# Designing a minibinder for a GyrI-like protein

The target is a GyrI-like domain-containing protein from Bacilli.

Target sequence: MEVRIEEKDAFNIVGVTKRVPIRFEGLNAEIIELAQSITASQHDTMNCLNDLYPHQVVNASFDFDDTRFEGKGELTHMIGFITAKDNPTDELKQLHVESGTWAVFPSTGPFPQTLQDIWGMIYAEWLPESDYIVTAGPEISFTQNNNSEIKYSEIWLPVKKK

Starting binder sequence: SEEEFERLLAEFRREYRRAKEEPSREALRKLERLAERIIRLAKETGREREERYTIEGIQFALIKIRRLVEELERQ

Predicted complex (target, then binder):
Amino acid sequence: MEVRIEEKDAFNIVGVTKRVPIRFEGLNAEIIELAQSITASQHDTMNCLNDLYPHQVVNASFDFDDTRFEGKGELTHMIGFITAKDNPTDELKQLHVESGTWAVFPSTGPFPQTLQDIWGMIYAEWLPESDYIVTAGPEISFTQNNNSEIKYSEIWLPVKKK
Amino acid sequence: SEEEFERLLAEFRREYRRAKEEPSREALRKLERLAERIIRLAKETGREREERYTIEGIQFALIKIRRLVEELERQ
């Protein structure tokens, strides 16, 4: 499993949010519904906020209920763009992310199975053997759009050294 | 009690690595029993919040082995 440790400056994520159930496996219908709810106006605004890598939409999860270890409770899911700019509209939400250290996990494979597998392996295998702990901050992922079933993705986990 | 938690966790991690190489219903049941003991001990000692990422990792490990066992049973 590939990993890079990166220092990132502070940024915002600007997009739409929904409180959704925590699930360890399977697709989350509530996240699909959130994606489908994005209006043309919201899309246009978010596409103007594409100044920072990855210059595309990302998924972010934060504000987990304390019961997450049992696969119970809810989290806030965000679909948005990473940007240095402030949110220009009351149609969208903003999450400010402080500067910090990130473990970045690139992958190539079928969507969404590859991402689900990598998330599981991070917590089951990588994190326990690493010199890092998870810090406050969103869990972020994106998948590059292409005409193939095989997609490039990244997972970003906020960490600090033990 | 903290020493017991660390001992069980070390045993779980060793058995998980072995079960990945040689998955079986027996290996899965052993991991499930270890996980149950670890989670119960975390609750009893008030360590659930402190150990939430460790416990989450245990859940994903069980899912991984369960999937491997199911794949073997389809062959």
């Amino acid at each position: 499993m590939e990993v890079r440790i990166e220092e990132k400056d502070a940024f915002n994520i600007v997009g739409v949010t929904k409180r959704v159930p925590i699930r360890f496996e399977g697709l989350n219908a509530e996240i699909i519904e959130l994606a489908q709810s994005i209006t043309a106006s919201q899309h246009d605004t978010m596409n103007c906020l594409n100044d920072l890598y990855p210059h595309q939409v990302v998924n972010a999860s934060f504000d987990f209920d304390d019961t997450r270890f049992e696969g119970k409770g809810e989290l806030t899911h965000m679909i948005g763009f990473i940007t240095a700019k402030d949110n220009p509209t009351d149609e969208l939400k903003q999450l400010h992310v402080e500067s910090g250290t990130w473990a970045v996990f690139p992958s190539t494979g079928p969507f969404p199975q590859t991402l689900q597998d990598i998330w599981g392996m991070i917590y089951a295998e990588w994190l326990p053997e690493s010199d890092y702990i998870v810090t406050a901050g969103p869990e972020i992922s994106f998948t590059q759009n292409n005409n193939s079933e095989i997609k490039y993705s990244e997972i970003w986990l906020p960490v600090k050294k033990k | 009690s903290e020493e017991e938690f660390e001992r069980l966790l070390a045993e779980f991690r060793r058995e998980y690595r072995r079960a990945k190489e040689e998955p079986s219903r027996e290996a899965l049941r052993k991991l499930e029993r270890l996980a149950e003991r670890i989670i119960r001990l975390a609750k009893e000692t008030g360590r659930e919040r402190e150990e939430r990422y460790t416990i989450e990792g245990i859940q994903f490990a069980l899912i991984k082995i369960r999937r491997l066992v199911e794949e073997l049973e389809r062959q």

Every structure and binding outcome here comes from computation, and nothing has been measured.

## Helix 3 and the target's F69 loop

Does E48Y give the binder better predicted affinity than the starting design, our first reference? No, poorer affinity. In binder helix 3, E48 rests against target F69, close to the like charge of target E70. Tyrosine keeps the F69 contact and removes that charge, so the contacts do not explain the loss.

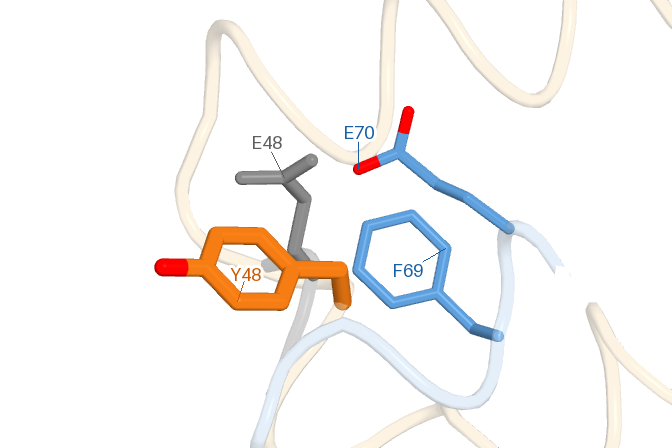
E48Y beside target F69 and E70, with the old side chain gray, the new one orange and target residues blue. Dashes in these pictures mark polar contacts in a single prediction; the text goes by what most predictions agree on, which may be fewer bonds.

Is predicted binding preserved, improved or reduced following E56Q? Improved, and this mutant becomes the reference. In helix 3, E56 touches target F24 and forms a salt bridge with target R68. Glutamine hydrogen-bonds to R68 instead and lies against F24, F69 and Y123. A neutral side chain probably suits these aromatic surroundings better, since burying a charge is costly.

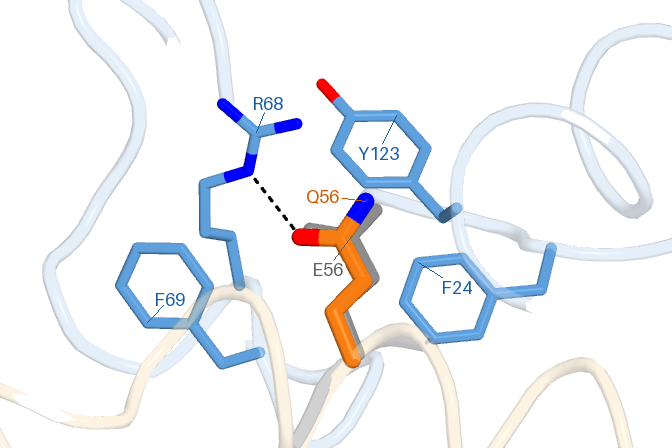
E56Q with target F24, R68, F69 and Y123.

## The target's Y123 face and binder helix 2

What effect do R49I, Y53F and G57S together have on modelled binding? A strongly unfavourable one. Binder position 49 loses its faint contact with target D66, F53 keeps target Y123 and V134 while adding F69, and S57 hydrogen-bonds to the Y123 backbone. These helix 3 contacts do not account for the drop. Serine may crowd a spot where glycine fits, but no substitution is isolated.

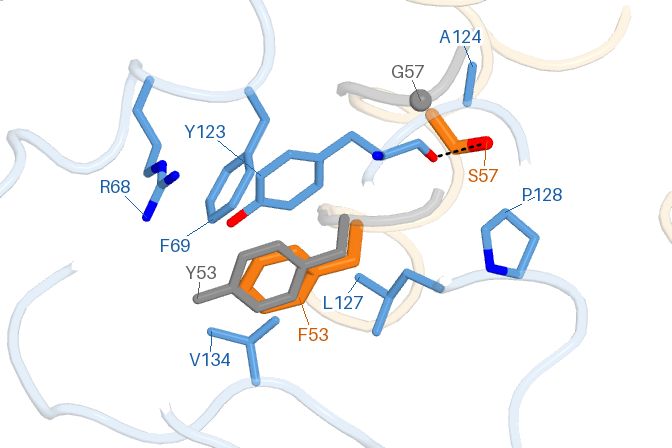
Y53F and G57S near target F69, Y123, A124 and V134.

Would the E36D mutant be expected to bind less well than the reference? No, about as well. Neither acid makes steady contact with the target from this helix 2 position, and the reference stays.

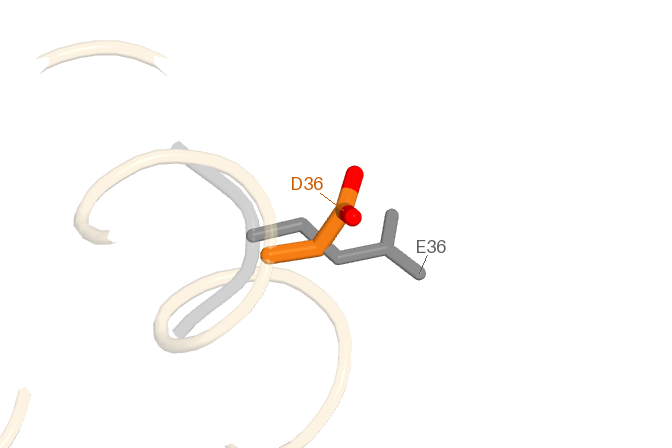
E36D, with no target residue close enough to draw.

How does Y53S alter the predicted interaction? It diminishes it. The binder's tyrosine spans target Y123 and V134, whereas serine reaches only Y123. This nonpolar patch appears to need a large side chain to cover it.

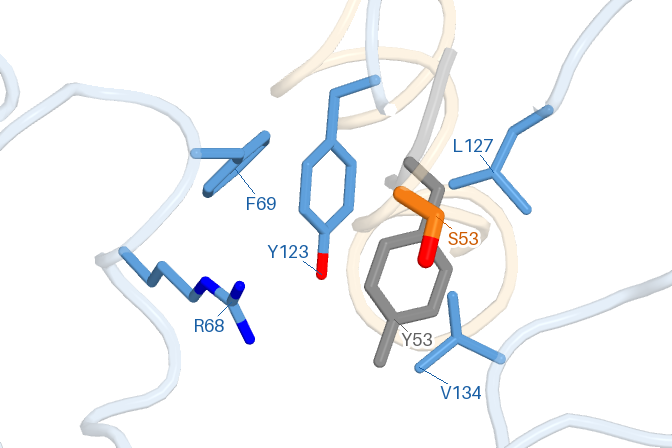
Y53S with target Y123, L127, V134 and their neighbours.

## Around the target's F69 and E70

Does E48Y give better predicted affinity now that the reference carries Q56? Yes, and it is carried forward. Here binder E48 sits near target E70 without resting on F69. Tyrosine replaces the likely repulsion with packing and a hydrogen bond to E70, which may explain the gain. The same substitution hurt alongside E56, so its value depends on the rest of the binder.

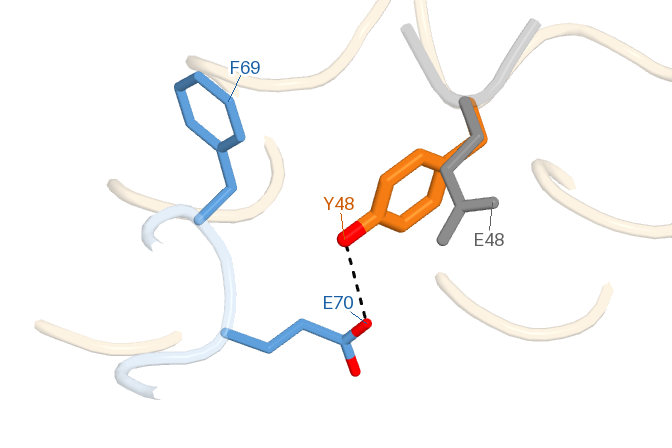
E48Y in the Q56 background, with target F69 and E70.

Is modelled binding preserved, improved or reduced following R29E? Preserved. This helix 2 position has no lasting target contact with either charge. Binder R13 slips off target P128 at no evident cost, and the reference is unchanged.

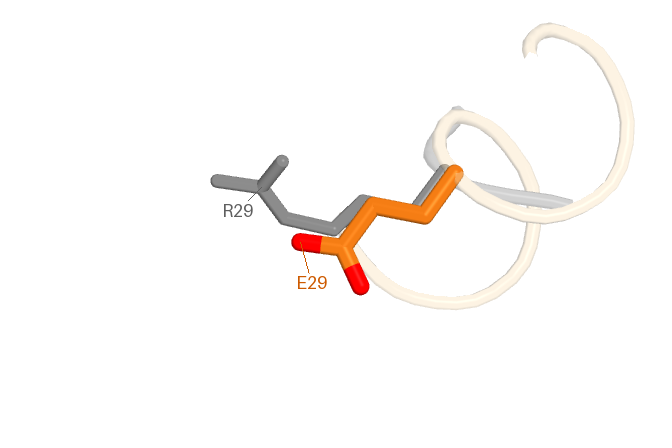
R29E, with no target residue near enough to show.

What do R52E, Q56T and F60Y do to predicted binding? It suffers badly. Binder position 52 largely leaves target F69. The shorter T56 keeps target F24 and Y123 but loses F69 and the hydrogen bond to R68. Y60 retains the phenylalanine's contacts with F24, G120 and Y123, while bringing a hydroxyl into mostly nonpolar surroundings. Any of the three could contribute.

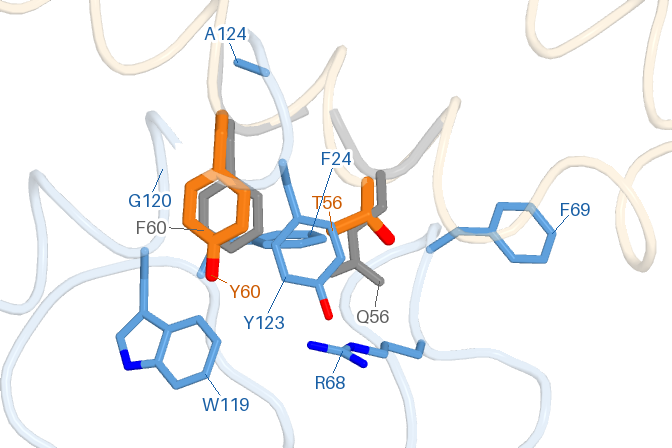
F60Y and Q56T among target F24, R68, F69, G120 and Y123.

## The target's acidic E25, D117 and E125

Would a mutant with I55V, I63R and R67Y be expected to bind less well? Yes, far less well. Binder V55 settles against target F69, but R63 keeps only F24 of the isoleucine's two partners, target F24 and E25. Y67 gives up the salt bridge to target D117 and finds no replacement. Poorer packing and lost charge pairing near the end of helix 3 are plausible causes, though they cannot be separated.

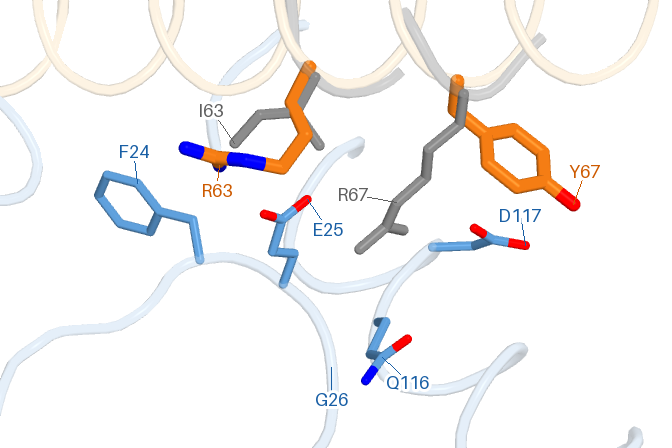
I63R and R67Y near target F24, E25 and D117.

How does K20L change the modelled interaction? It weakens it. From binder helix 1, K20 forms a salt bridge with target E125, which leucine only grazes. The positive charge seems to be what counts here.

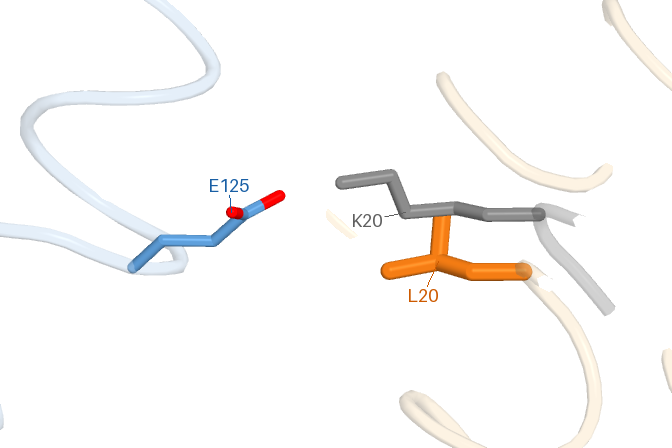
K20L opposite target E125.

Does R66E give the binder better predicted affinity? No, about equal affinity, so R66 stays. This helix 3 arginine hardly reaches target E25. Glutamate puts a like charge nearby, apparently too peripheral to matter.

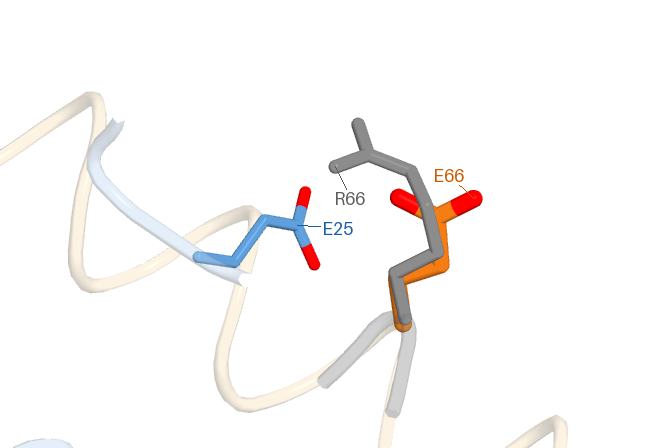
R66E near target E25.

## The target helix bearing D117, Y123 and E125

Is predicted binding preserved, improved or reduced following Y53L, Q59N and R67K? Reduced. Binder Y53 contacts target F69, Y123, L127 and V134, while leucine merely brushes Y123 and L127. N59 trades packing on target F24 and E70 for a hydrogen bond to the F69 backbone, and K67 keeps the D117 salt bridge. Losing the ring at 53 is a likely contributor, in line with Y53S.

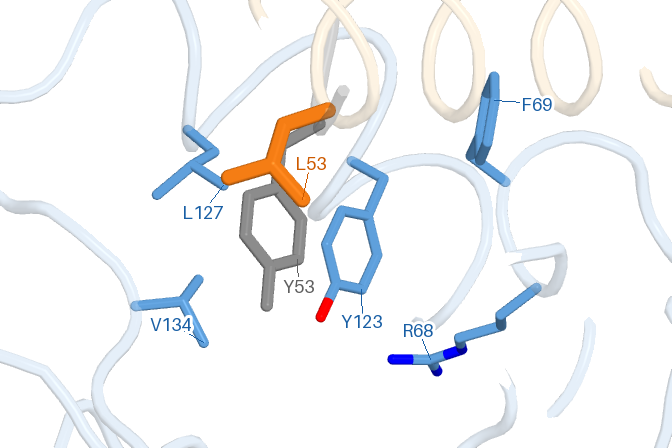
Y53L with target F69, Y123, L127 and V134.

What is the combined effect of Y16E, Q56N and K64V on computed binding? It is very unfavourable. In binder helix 1, Y16 packs against and hydrogen-bonds to target E125. Glutamate does neither, and the salt bridge from binder K20 also disappears. The shorter N56 holds only target F69, and V64 loses a marginal contact with target D117. Two contact regions erode at once, so the cause may be shared.

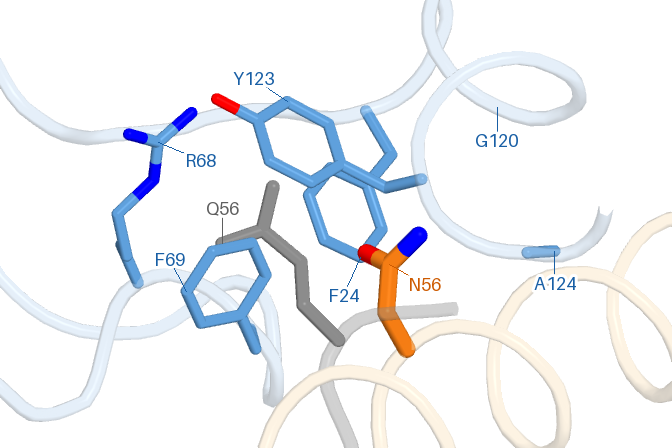
Q56N with target F24, R68, F69 and Y123.

Would the mutant carrying R52Q, K64I and R67K be predicted to bind less well? No, about as well, and it is not kept. Binder Q52 still lies on target F69, and I64 gains packing on target G120 and M121. K67 loses the D117 salt bridge, while binder R66 forms one with target E25. The gains and losses may cancel.

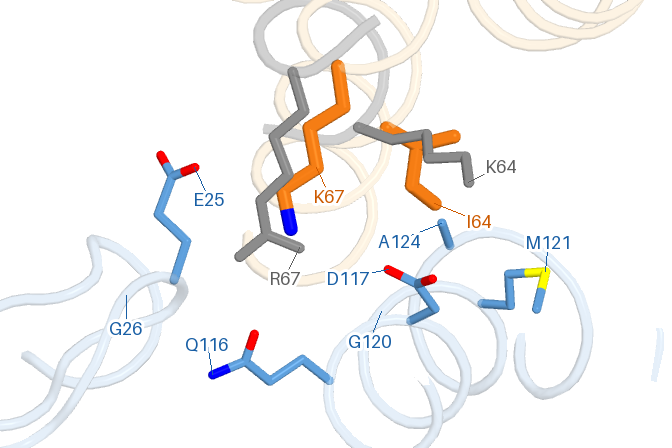
R67K and K64I near target E25, D117, G120 and M121.

## Between the target's F69 and Y123

How do L9V, E36D and Q56I alter the predicted interaction? They enhance it, and all three enter the reference. Binder positions 9 and 36 have no steady target contact before or after. I56 gives up the hydrogen bond to target R68 and instead packs against it, along with F24, F69 and Y123. Binder K43, Y48 and I55 all gain contact with F69, as Y48 leaves target E70. A hydrophobic fit at 56 is the likeliest explanation, since E36D was neutral alone, but L9V is never tested separately.

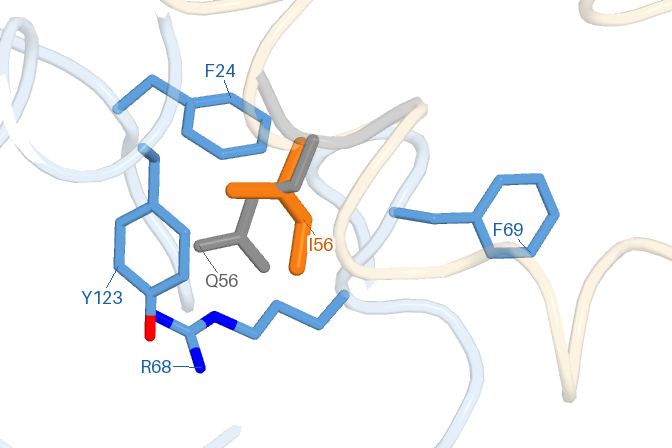
Q56I among target F24, R68, F69 and Y123.

Does G57I give better modelled affinity than the reference? No, far poorer affinity. The binder's glycine only skims target Y123 and A124, while isoleucine presses against Y123, L127 and P128. More contact need not mean a better fit: the helices probably approach too closely here for a side chain, which would also fit the result for the mutant containing G57S.

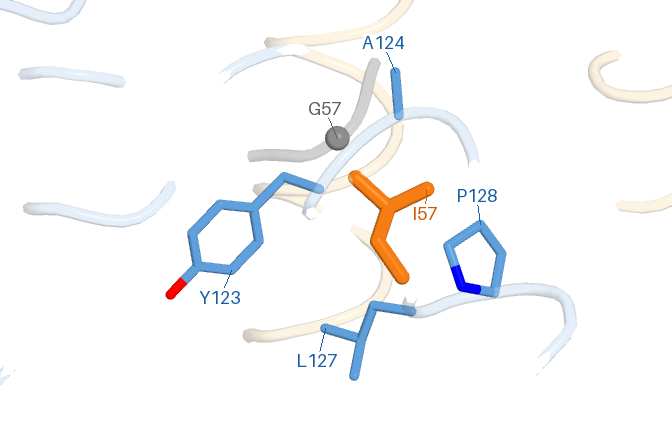
G57I facing target Y123, A124, L127 and P128.

Is predicted binding preserved, improved or reduced following Y48L? Preserved, and Y48 is retained. Leucine lies against target F69 just as tyrosine does, although binder K43 loses its contacts with F69 and E70. In this background, nonpolar contact at 48 seems sufficient.

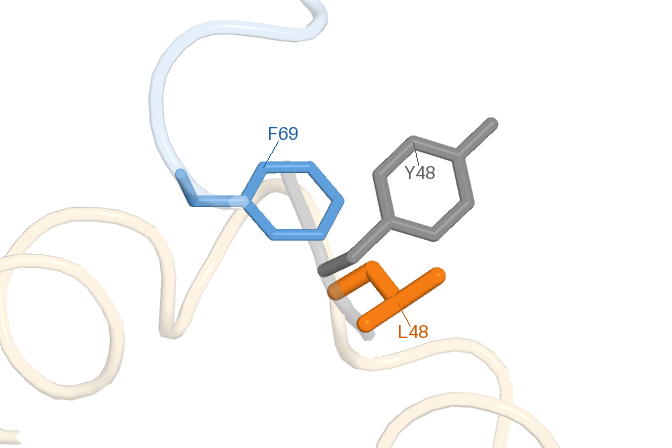
Y48L against target F69.

## What this target wants from a binder

The best design carries L9V, E36D, E48Y and E56I, the last reached by way of glutamine. Its interface is modelled with confidence, and it is predicted to bind far better than the starting design.

Final binder sequence: SEEEFERLVAEFRREYRRAKEEPSREALRKLERLADRIIRLAKETGRYREERYTIIGIQFALIKIRRLVEELERQ

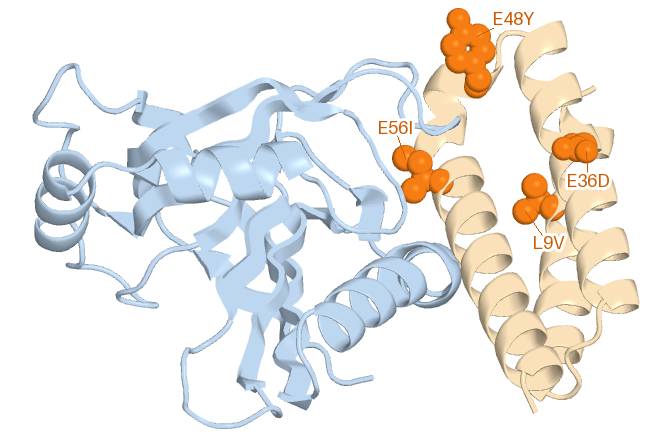
The final complex, with the target pale blue, the binder pale orange and side chains that differ from the start as orange spheres.

The predictions favor a helix 3 that covers the target's aromatic F24, F69 and Y123. At binder position 56 they favor an uncharged side chain that reaches all three, with isoleucine in the best design. They also favor a large aromatic residue at 53 and glycine at 57. I55, Q59, F60 and I63 complete this surface, though they are only changed alongside other substitutions. Position 48 accepts tyrosine or leucine once I56 is present.

Around that core, the models favor a positive charge at binder position 20 to pair with target E125, supported by Y16. R67 pairs with target E25 or D117, but its individual worth is uncertain. The substitutions tried at binder positions 29, 36 and 66 make little predicted difference on their own.

The predictions argue against bulk at 57, shrinking 53, returning an acid to 56 and removing the charge at 20. Threonine and asparagine at 56 also look doubtful, although both appear only in combinations.